A surface built largely from alanine, glycine and threonine gives a binder little to grip. This site, on a ketosteroid isomerase-like protein from Frankia, is mostly helical, with small side chains, some leucines and a few acidic groups. A nanobody has to fit closely against it while accommodating the polar groups that it covers. All structures and effects described here are computed, and none comes from a binding measurement.

Target sequence: MTIAPDAVAVVRAFTTALGAGDVGTCLGLLAEDIVFAEAASLPFGGEWVGKSGFVALLKAVGRDYDVRLEPPTVDAAGDAVLVRVFGTFTSRRTGRSMPMKVLDLYRLRDGLVVRVDVYYQDCLALRELGGHPSDGAAEAATR

Starting nanobody: EVQLVESGGGLVQAGGSLRLSCVASGIIPSSNIMAWYRQPPGNERDWVATILGERSFYADSVKGRFTVSRDNAKNTLYLQMNSLEPEDTATYYCWDTDRKIWGQGTLVTVSS

Predicted starting complex, target first:
């Protein structure tokens, strides 16, 4: 089954807006019941639900990282849209940076983004770059 | 370099209407994501509306009252603002998401 003709355009608009820091436009392209599913091993891992969940996710990532994204590639992939993301993550704690390749799988409903599954090439390296918060304040206090 | 220039702001009574224009100094591709933001006095810029091709998207606070549109032949983005409330008082900015450029802003004051 192929996706609706405008799905790639909607996802390209979302990724363009996200890269530009245009959070308002991002919110307009999301379904009310949007889910962002981030890799469980990362400090911002898990499912982030709703538009408020999306905003919380951006804050969670920004707590540990400064992220600079290159323009992604956006392609139809069966009934979904695949986004190949290339970026540089910089630790806010140490100032060290690393490149990261990410695949985002987008699903749409009625022309709005309803689910994004995010896959990082190297979750371990990214987690180590950002520090190692596990229930963070308690772990930091024992070191 | 393309520049965006807003106009049409002014003083209006609550319940009134205004139409803002944003004219570009060069061609804005129809595929560019264009948006309106506003900055109330003493506050951060808030998203108002976005237009992408034939689709438009609105902040909850303005849905049903504001309409964003564009005229590609005139390189112009519009914001039709109806049923204005004092809370709509702000400097309104045009934004090109693809180019990451802002206009200079136009002030809208809604009196009670």
């Amino acid at each position: 089954m192929t996706i609706a003709p405008d799905a790639v355009a909607v996802v390209r608009a979302f990724t363009t807006a996200l890269g530009a820091g245009d959070v308002g436009t991002c919110l307009g392209l999301l379904a009310e019941d949007i889910v962002f599913a981030e890799a469980a091993s990362l400090p911002f891992g898990g499912e982030w639900v709703g538009k408020s969940g999306f905003v919380a996710l951006l804050k969670a990532v920004g707590r540990d990282y400064d992220v600079r994204l290159e323009p992604p590639t956006v392609d139809a992939a069966g009934d979904a849209v695949l986004v190949r993301v290339f970026g540089t993550f910089t630790s806010r704690r140490t100032g060290r940076s690393m490149p990261m390749k990410v695949l985002d799988l987008y699903r749409l409903r009625d022309g709005l983004v309803v689910r994004v599954d995010v896959y990082y090439q190297d979750c371990l390296a990214l987690r180590e770059l950002g520090g190692h918060p596990s229930d963070g304040a308690a772990e930091a206090a024992t070191r | 370099e393309v520049q965006l220039v807003e106009s049409g702001g002014g003083l209006v009574q609550a319940g009134g209407s205004l139409r803002l224009s944003c004219v570009a100094s060069g061609i804005i591709p129809s595929s560019n994501i264009m948006a309106w933001y506003r900055q109330p006095p003493g506050n951060e810029r808030d998203w108002v509306a976005t237009i992408l091709g034939e689709r438009s998207f609105y902040a909850d606070s303005v849905k049903g009252r504001f309409t964003v549109s564009r005229d590609n032949a005139k390189n112009t983005l519009y914001l039709q603002m109806n049923s204005l409330e004092p809370e709509d008082t702000a400097t309104y900015y045009c934004w090109d998401t693809d180019r990451k450029i802002w206009g200079q802003g136009t002030l809208v004051t809604v009196s009670s």

Numbering is sequential along each chain, with no antibody scheme applied. At the start, the binder's Y37, W95 and T97 hydrogen-bond to target D22, and its framework W47 lies against target G24, T25 and G28. Each mutant is built on and compared with the reference, the best design so far.

## Mutant 1: T97L

Binder T97, in CDR3, rests against target T16, A17 and D22 and hydrogen-bonds to D22. Leucine here is predicted to be strongly deleterious. No reliable pose emerges. Losing a hydroxyl beside a carboxylate may be costly in this starting background.

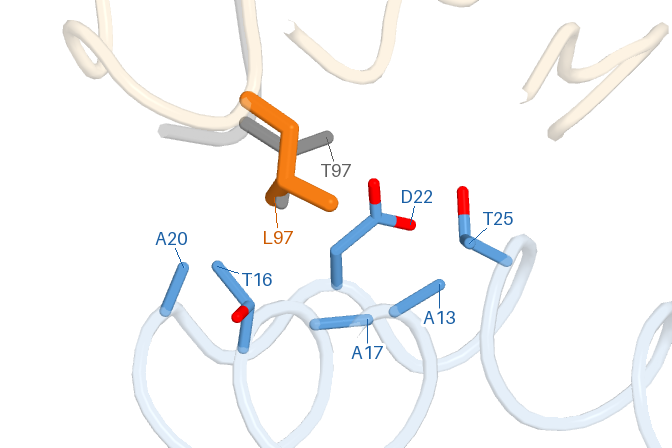
T97L near target T16, A17 and D22, with the old side chain gray, the new one orange and target residues blue. In every panel, a dashed line is a polar contact in that particular model; the discussion ignores those that don't recur across predictions.

## Mutant 2: K100R

K100, in the binder's CDR3, touches target A20. The edit is predicted to be neutral and is not kept. Arginine retains that contact and hydrogen-bonds to the backbone of target G19, so an added bond need not bring a net gain.

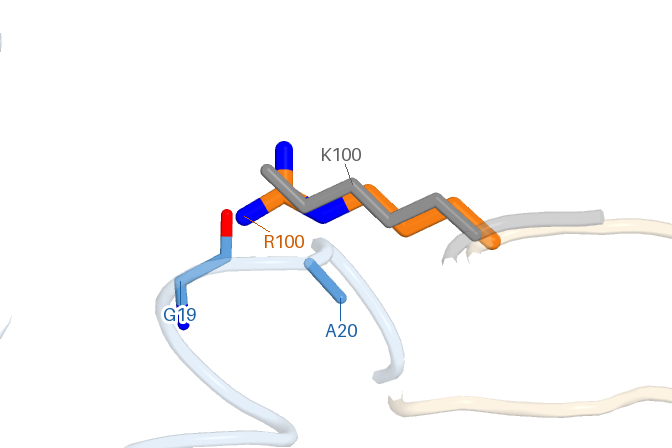
K100R beside target G19 and A20.

## Mutant 3: I33V, L52D, R55K, D98Y

Binder I33 (CDR1) touches target A13 and T16, L52 (CDR2) touches A13, and D98 (CDR3) grazes T16. Binder R55 (CDR2) forms a salt bridge with target D6 and a hydrogen bond to the G111 backbone. By the model, this mutant is far less likely to bind, and it cannot be placed with confidence. A charge at 52 facing nonpolar surface is a plausible cause, though no edit is isolated.

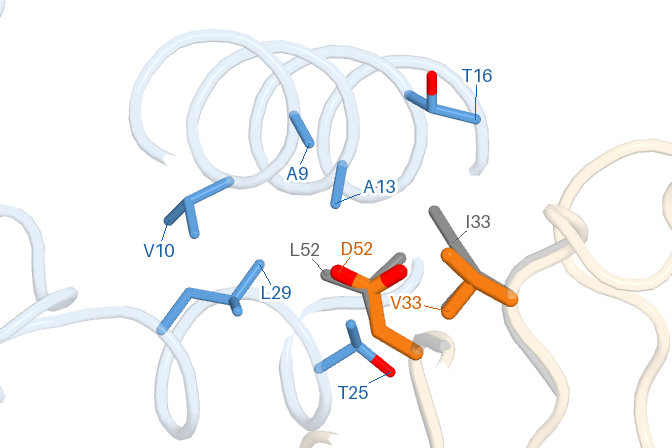
I33V and L52D laid onto the earlier design's pose, near target V10, A13 and T16.

## Mutant 4: I28T, N32P, T97L, K100R

The binder's CDR1 residues I28 and N32 make no lasting target contact, while T97 sits on target T16, A17 and D22, and K100 on A20. Together the edits are predicted to stabilize the complex, and all four enter the reference.

L97 keeps threonine's neighbors without its hydrogen bond, and R100 bonds to the target G19 backbone. Binder L52 gains target V10, while I33 loses T16. T97L was damaging alone and K100R neutral, so context matters. The CDR1 edits may reshape or stiffen their loop, but no single edit can take the credit.

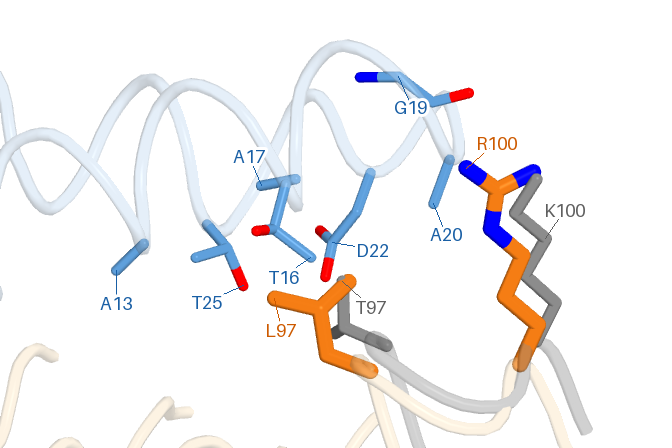
T97L and K100R with target T16, A17, G19, A20 and D22.

## Mutant 5: R55K, D98E

Binder R55 pairs with target D6 and also contacts G111, while D98 only brushes target T16. The pair of edits is predicted to be beneficial and is carried forward. K55 keeps the salt bridge but gives up G111, and E98 remains at the edge of T16. The G111 contact therefore looks dispensable, though the contacts do not explain the gain.

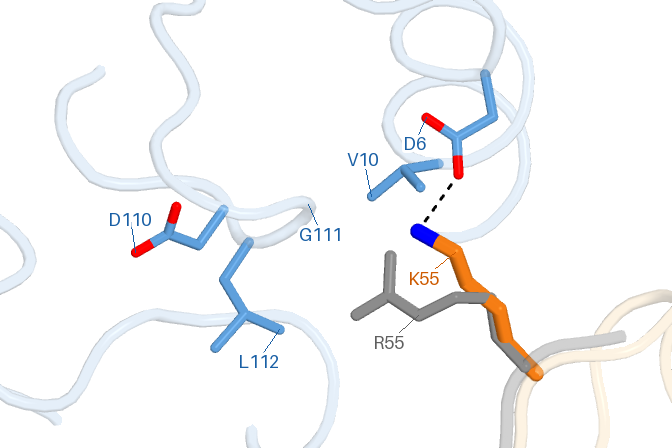
R55K near target D6 and G111.

## Mutant 6: L52Y, R100K

In the reference, binder L52 lies on target V10 and A13, and R100 engages G19 and A20. The model makes this mutant much less likely to bind. Neither new residue holds a steady contact, and binder L97 shifts from target T16 toward T25. The bulky ring may be displacing the binder, although the lysine could contribute.

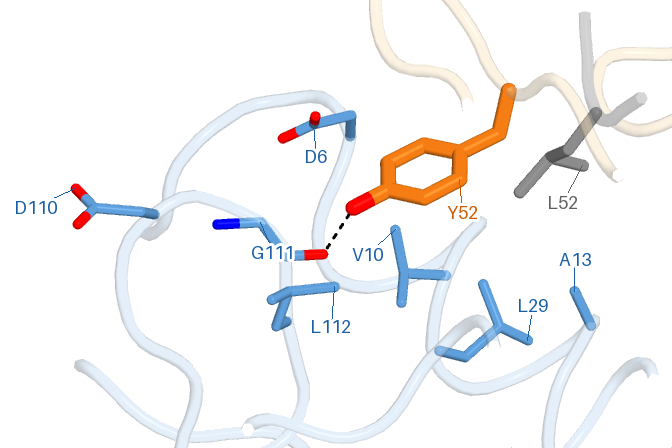
L52Y with target V10, A13 and L29.

## Mutant 7: T50I

T50, in the binder's CDR2, both touches and hydrogen-bonds to target T25. Isoleucine is predicted to destabilize the complex severely, leaving no dependable pose. It is branched like threonine but larger and without the hydroxyl, so crowding, the lost bond or both may be responsible.

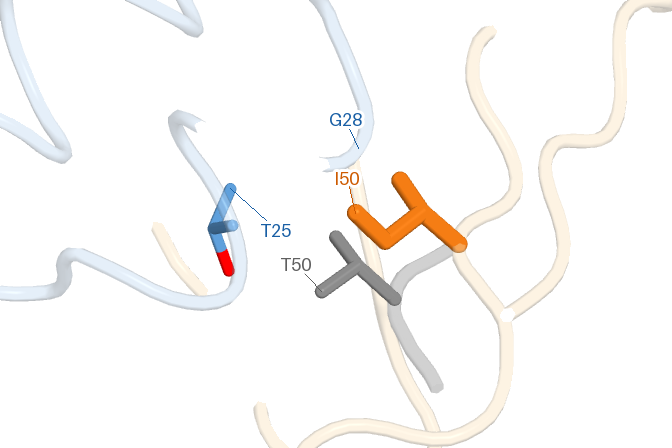
T50I beside target T25 and G28.

## Mutant 8: L52Y

Here tyrosine alone replaces binder L52, the residue against target V10 and A13. The predicted effect is strongly deleterious. Y52 reaches target A9, R12 and A13, but binder F57 loses L112 and L97 loses T16. The ring probably takes too much room against the helix, making its own contacts at the expense of others.

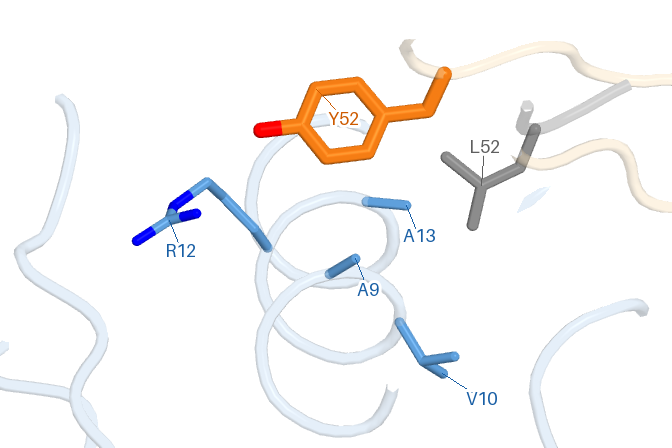
L52Y among target A9, V10, R12 and A13.

## Mutant 9: K55P

Binder K55 forms the salt bridge with target D6. With proline in its place, binding is far less likely, by the model. P55 has no persistent contact with the target. The lost charge pair is a likely reason, and proline may also distort the CDR2 backbone.

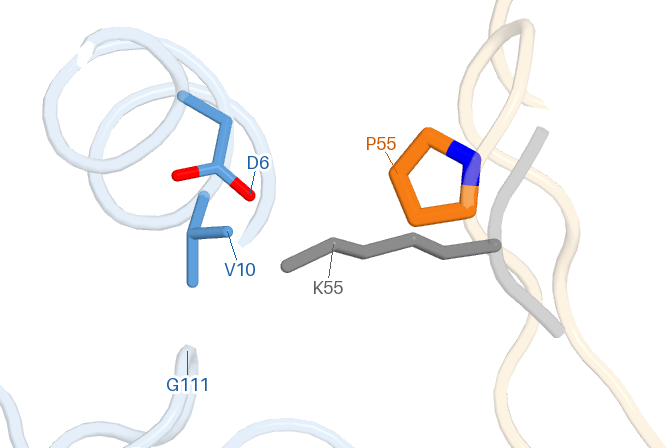
K55P near target D6.

## Mutant 10: L52V

This edit shortens binder L52, which contacts target V10 and A13. It is predicted to be beneficial, and V52 joins the reference. Valine sits on target A9 and A13. Taken with the tyrosine result, this suggests that a compact nonpolar side chain lets CDR2 settle better against the alanines of the helix.

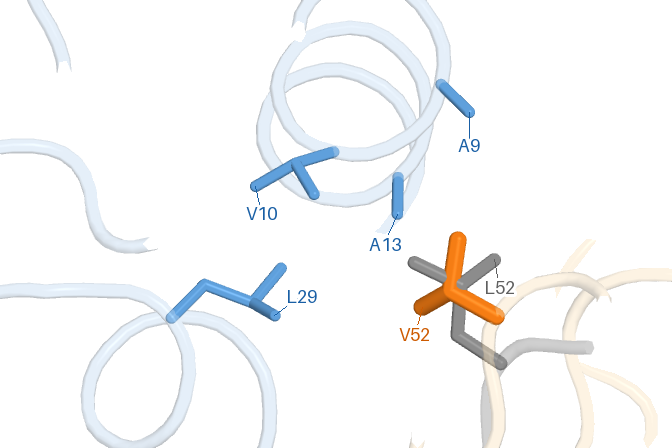
L52V with target A9, V10 and A13.

## Mutant 11: S30L, V52L, K55R, L97T

Binder S30, in CDR1, has no regular target partner. V52 covers target A9 and A13, K55 pairs with D6, and L97 covers T16, A17 and D22. A large destabilization of the complex is predicted.

T97 regains its hydrogen bond to target D22, but R55 misses D6 and only skims G111 and L112. L52 touches A13 and L29, and L30 stays clear of the target. A shifted CDR2 may explain the loss, which easing a like-charge approach between binder D60 and target E32 does not offset.

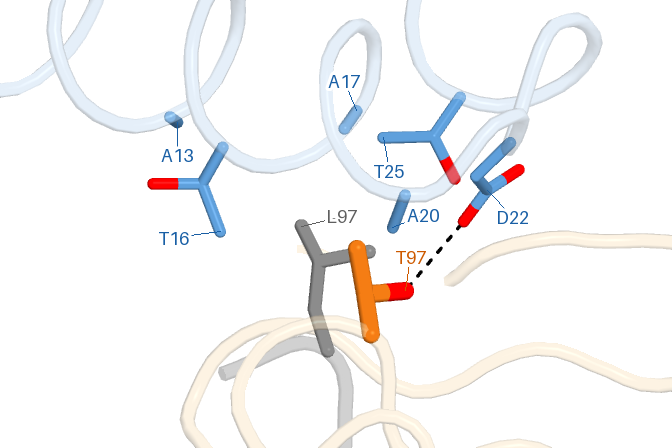
L97T near target T16, A17 and D22.

## Mutant 12: T50L, V52A, L97M, R100Y

All four binder positions touch the target: T50 at T25, V52 at A9 and A13, L97 at T16, A17 and D22, and R100 at G19 and A20. The combination is predicted to be highly deleterious and yields no credible pose. T50L removes the same hydroxyl as T50I, making it a suspect, but the effects cannot be separated.

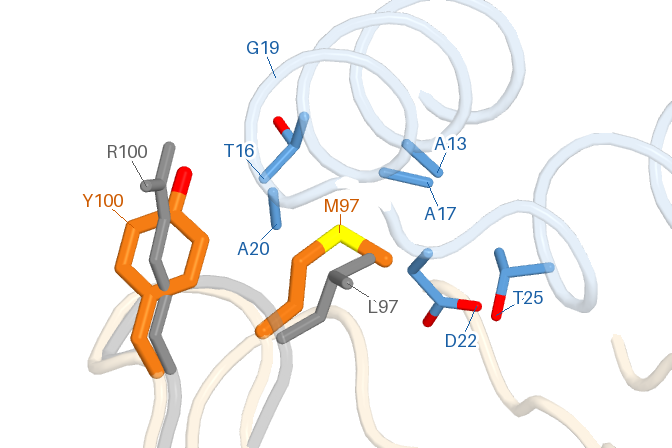
L97M and R100Y laid onto the earlier design's pose, near target T16, A17, G19, A20 and D22.

## Mutant 13: F57I, L97E

Binder F57, in CDR2, lies against target L29 and L112, and L97 against T16, A17 and D22. By the model, the mutant is much less likely to bind. Its pose is unresolved. Glutamate would put a negative charge beside target D22 and isoleucine would cover less of the leucines, so either could be at fault.

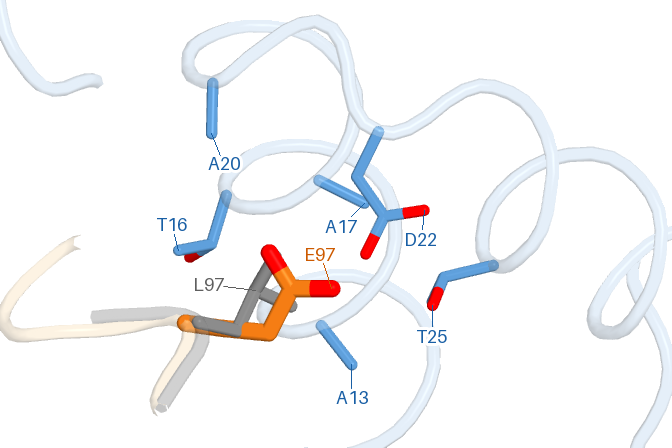
L97E laid onto the earlier design's pose, near target T16, A17 and D22.

## Mutant 14: T28I, V52L, K55R, L97T

These edits restore four starting residues. Binder T28 has no steady target contact, V52 meets target A9 and A13, K55 meets D6, and L97 meets T16, A17 and D22. The reversion is predicted to be deleterious, though less so than mutant 11.

L52 returns to target V10 and A13, R55 bonds to D6 and the G111 backbone, and T97 bonds to D22. Regained hydrogen bonds are evidently not enough. Undoing the favorable L52V probably accounts for part of the loss.

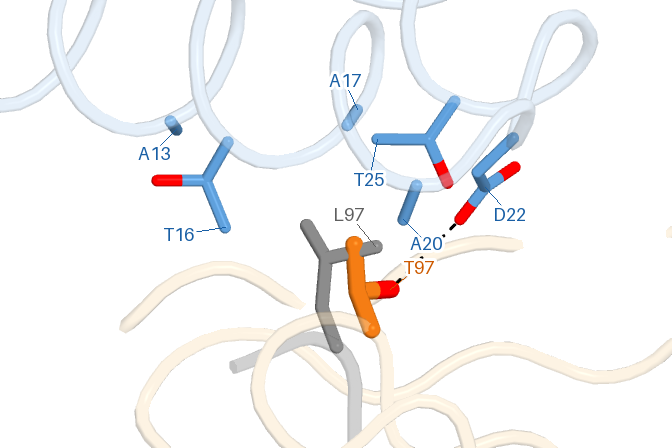
L97T with target T16, A17 and D22.

## Mutant 15: F57A, E98S

The ring of binder F57 spans target L29 and L112, whereas E98 scarcely reaches T16. Trimming both is predicted to destabilize the complex greatly. A57 touches only target G28, S98 makes no lasting contact, and binder V52 loses A9. The uncovered leucines are the likelier cause, although F57A is not tested alone.

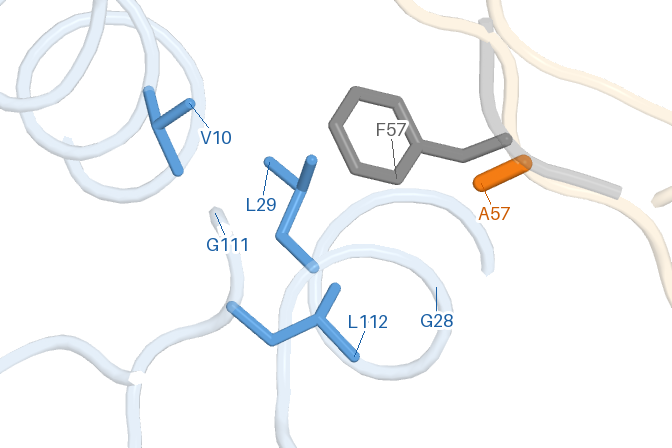
F57A near target G28, L29 and L112.

## Mutant 16: I33Q, L97F

Binder I33 rests on target A13, and L97 on T16, A17 and D22. The prediction is strongly deleterious, with no trustworthy pose. Glutamine would bring a polar amide to an alanine, and phenylalanine may be too large for its place against the helix. Their shares of the loss are unknown.

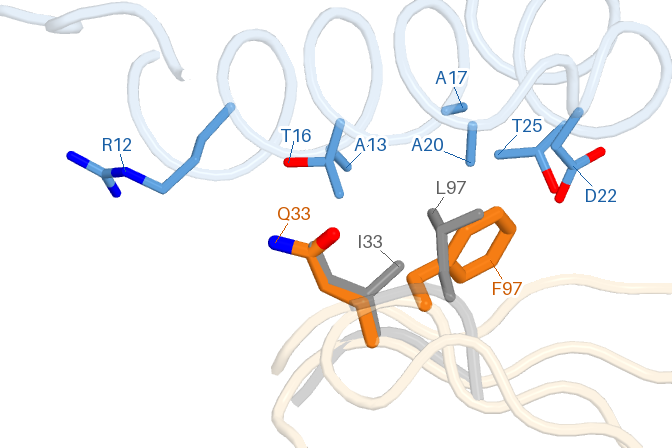
I33Q and L97F laid onto the earlier design's pose, near target A13, T16, A17 and D22.

## Mutant 17: E98D

Binder E98 makes only a glancing contact with target T16. Shortening it is predicted to be neutral, so the reference stays. D98 is just as peripheral, which suggests that R55K supplied the gain in mutant 5.

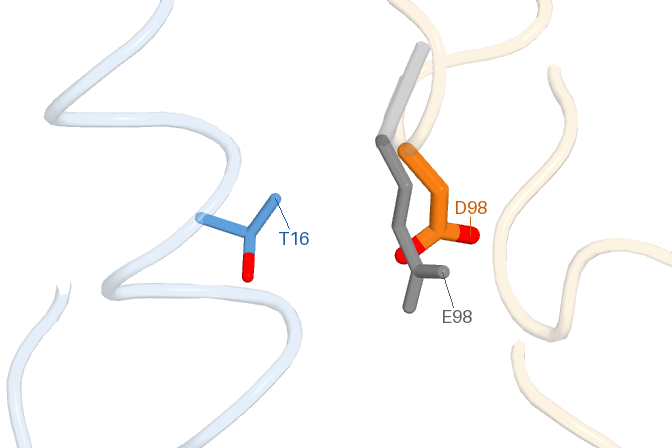
E98D beside target T16.

## What the target wants

The best design is mutant 10, carrying I28T, N32P, L52V, R55K, T97L, D98E and K100R. Its modelled interface is confident, and it is predicted to be far more likely to bind than the start.

Final sequence: EVQLVESGGGLVQAGGSLRLSCVASGITPSSPIMAWYRQPPGNERDWVATIVGEKSFYADSVKGRFTVSRDNAKNTLYLQMNSLEPEDTATYYCWDLERRIWGQGTLVTVSS

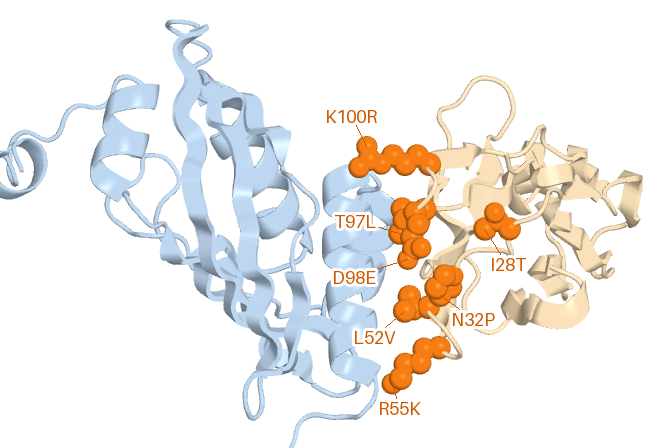
The final complex, with the target pale blue, the binder pale orange and side chains that differ from the start as orange spheres.

The predictions favor compact nonpolar binder residues against the target's alanines: valine at 52 on A9 and A13, with I33 also on A13. Leucine at 97 suits target T16, A17 and D22, but its gain appears only alongside the CDR1 edits and R100. The large ring of binder F57 appears well matched to target L29 and L112.

Among polar contacts, the predictions favor keeping threonine at binder 50 for target T25 and a positive charge, preferably lysine, at 55 for D6. Binder Y37 and W95 bond to target D22, and W47 covers G24, T25 and G28, but these are never varied. Binder R100 reaches the G19 backbone with no gain on its own, and 98 accepts either acidic residue.

In the binder, the predictions argue against tyrosine at 52, isoleucine at 50 and proline at 55. Less certainly, since the evidence comes from combined edits, they also disfavor an acid at 52 or 97, glutamine at 33, a ring at 97 and a smaller side chain at 57.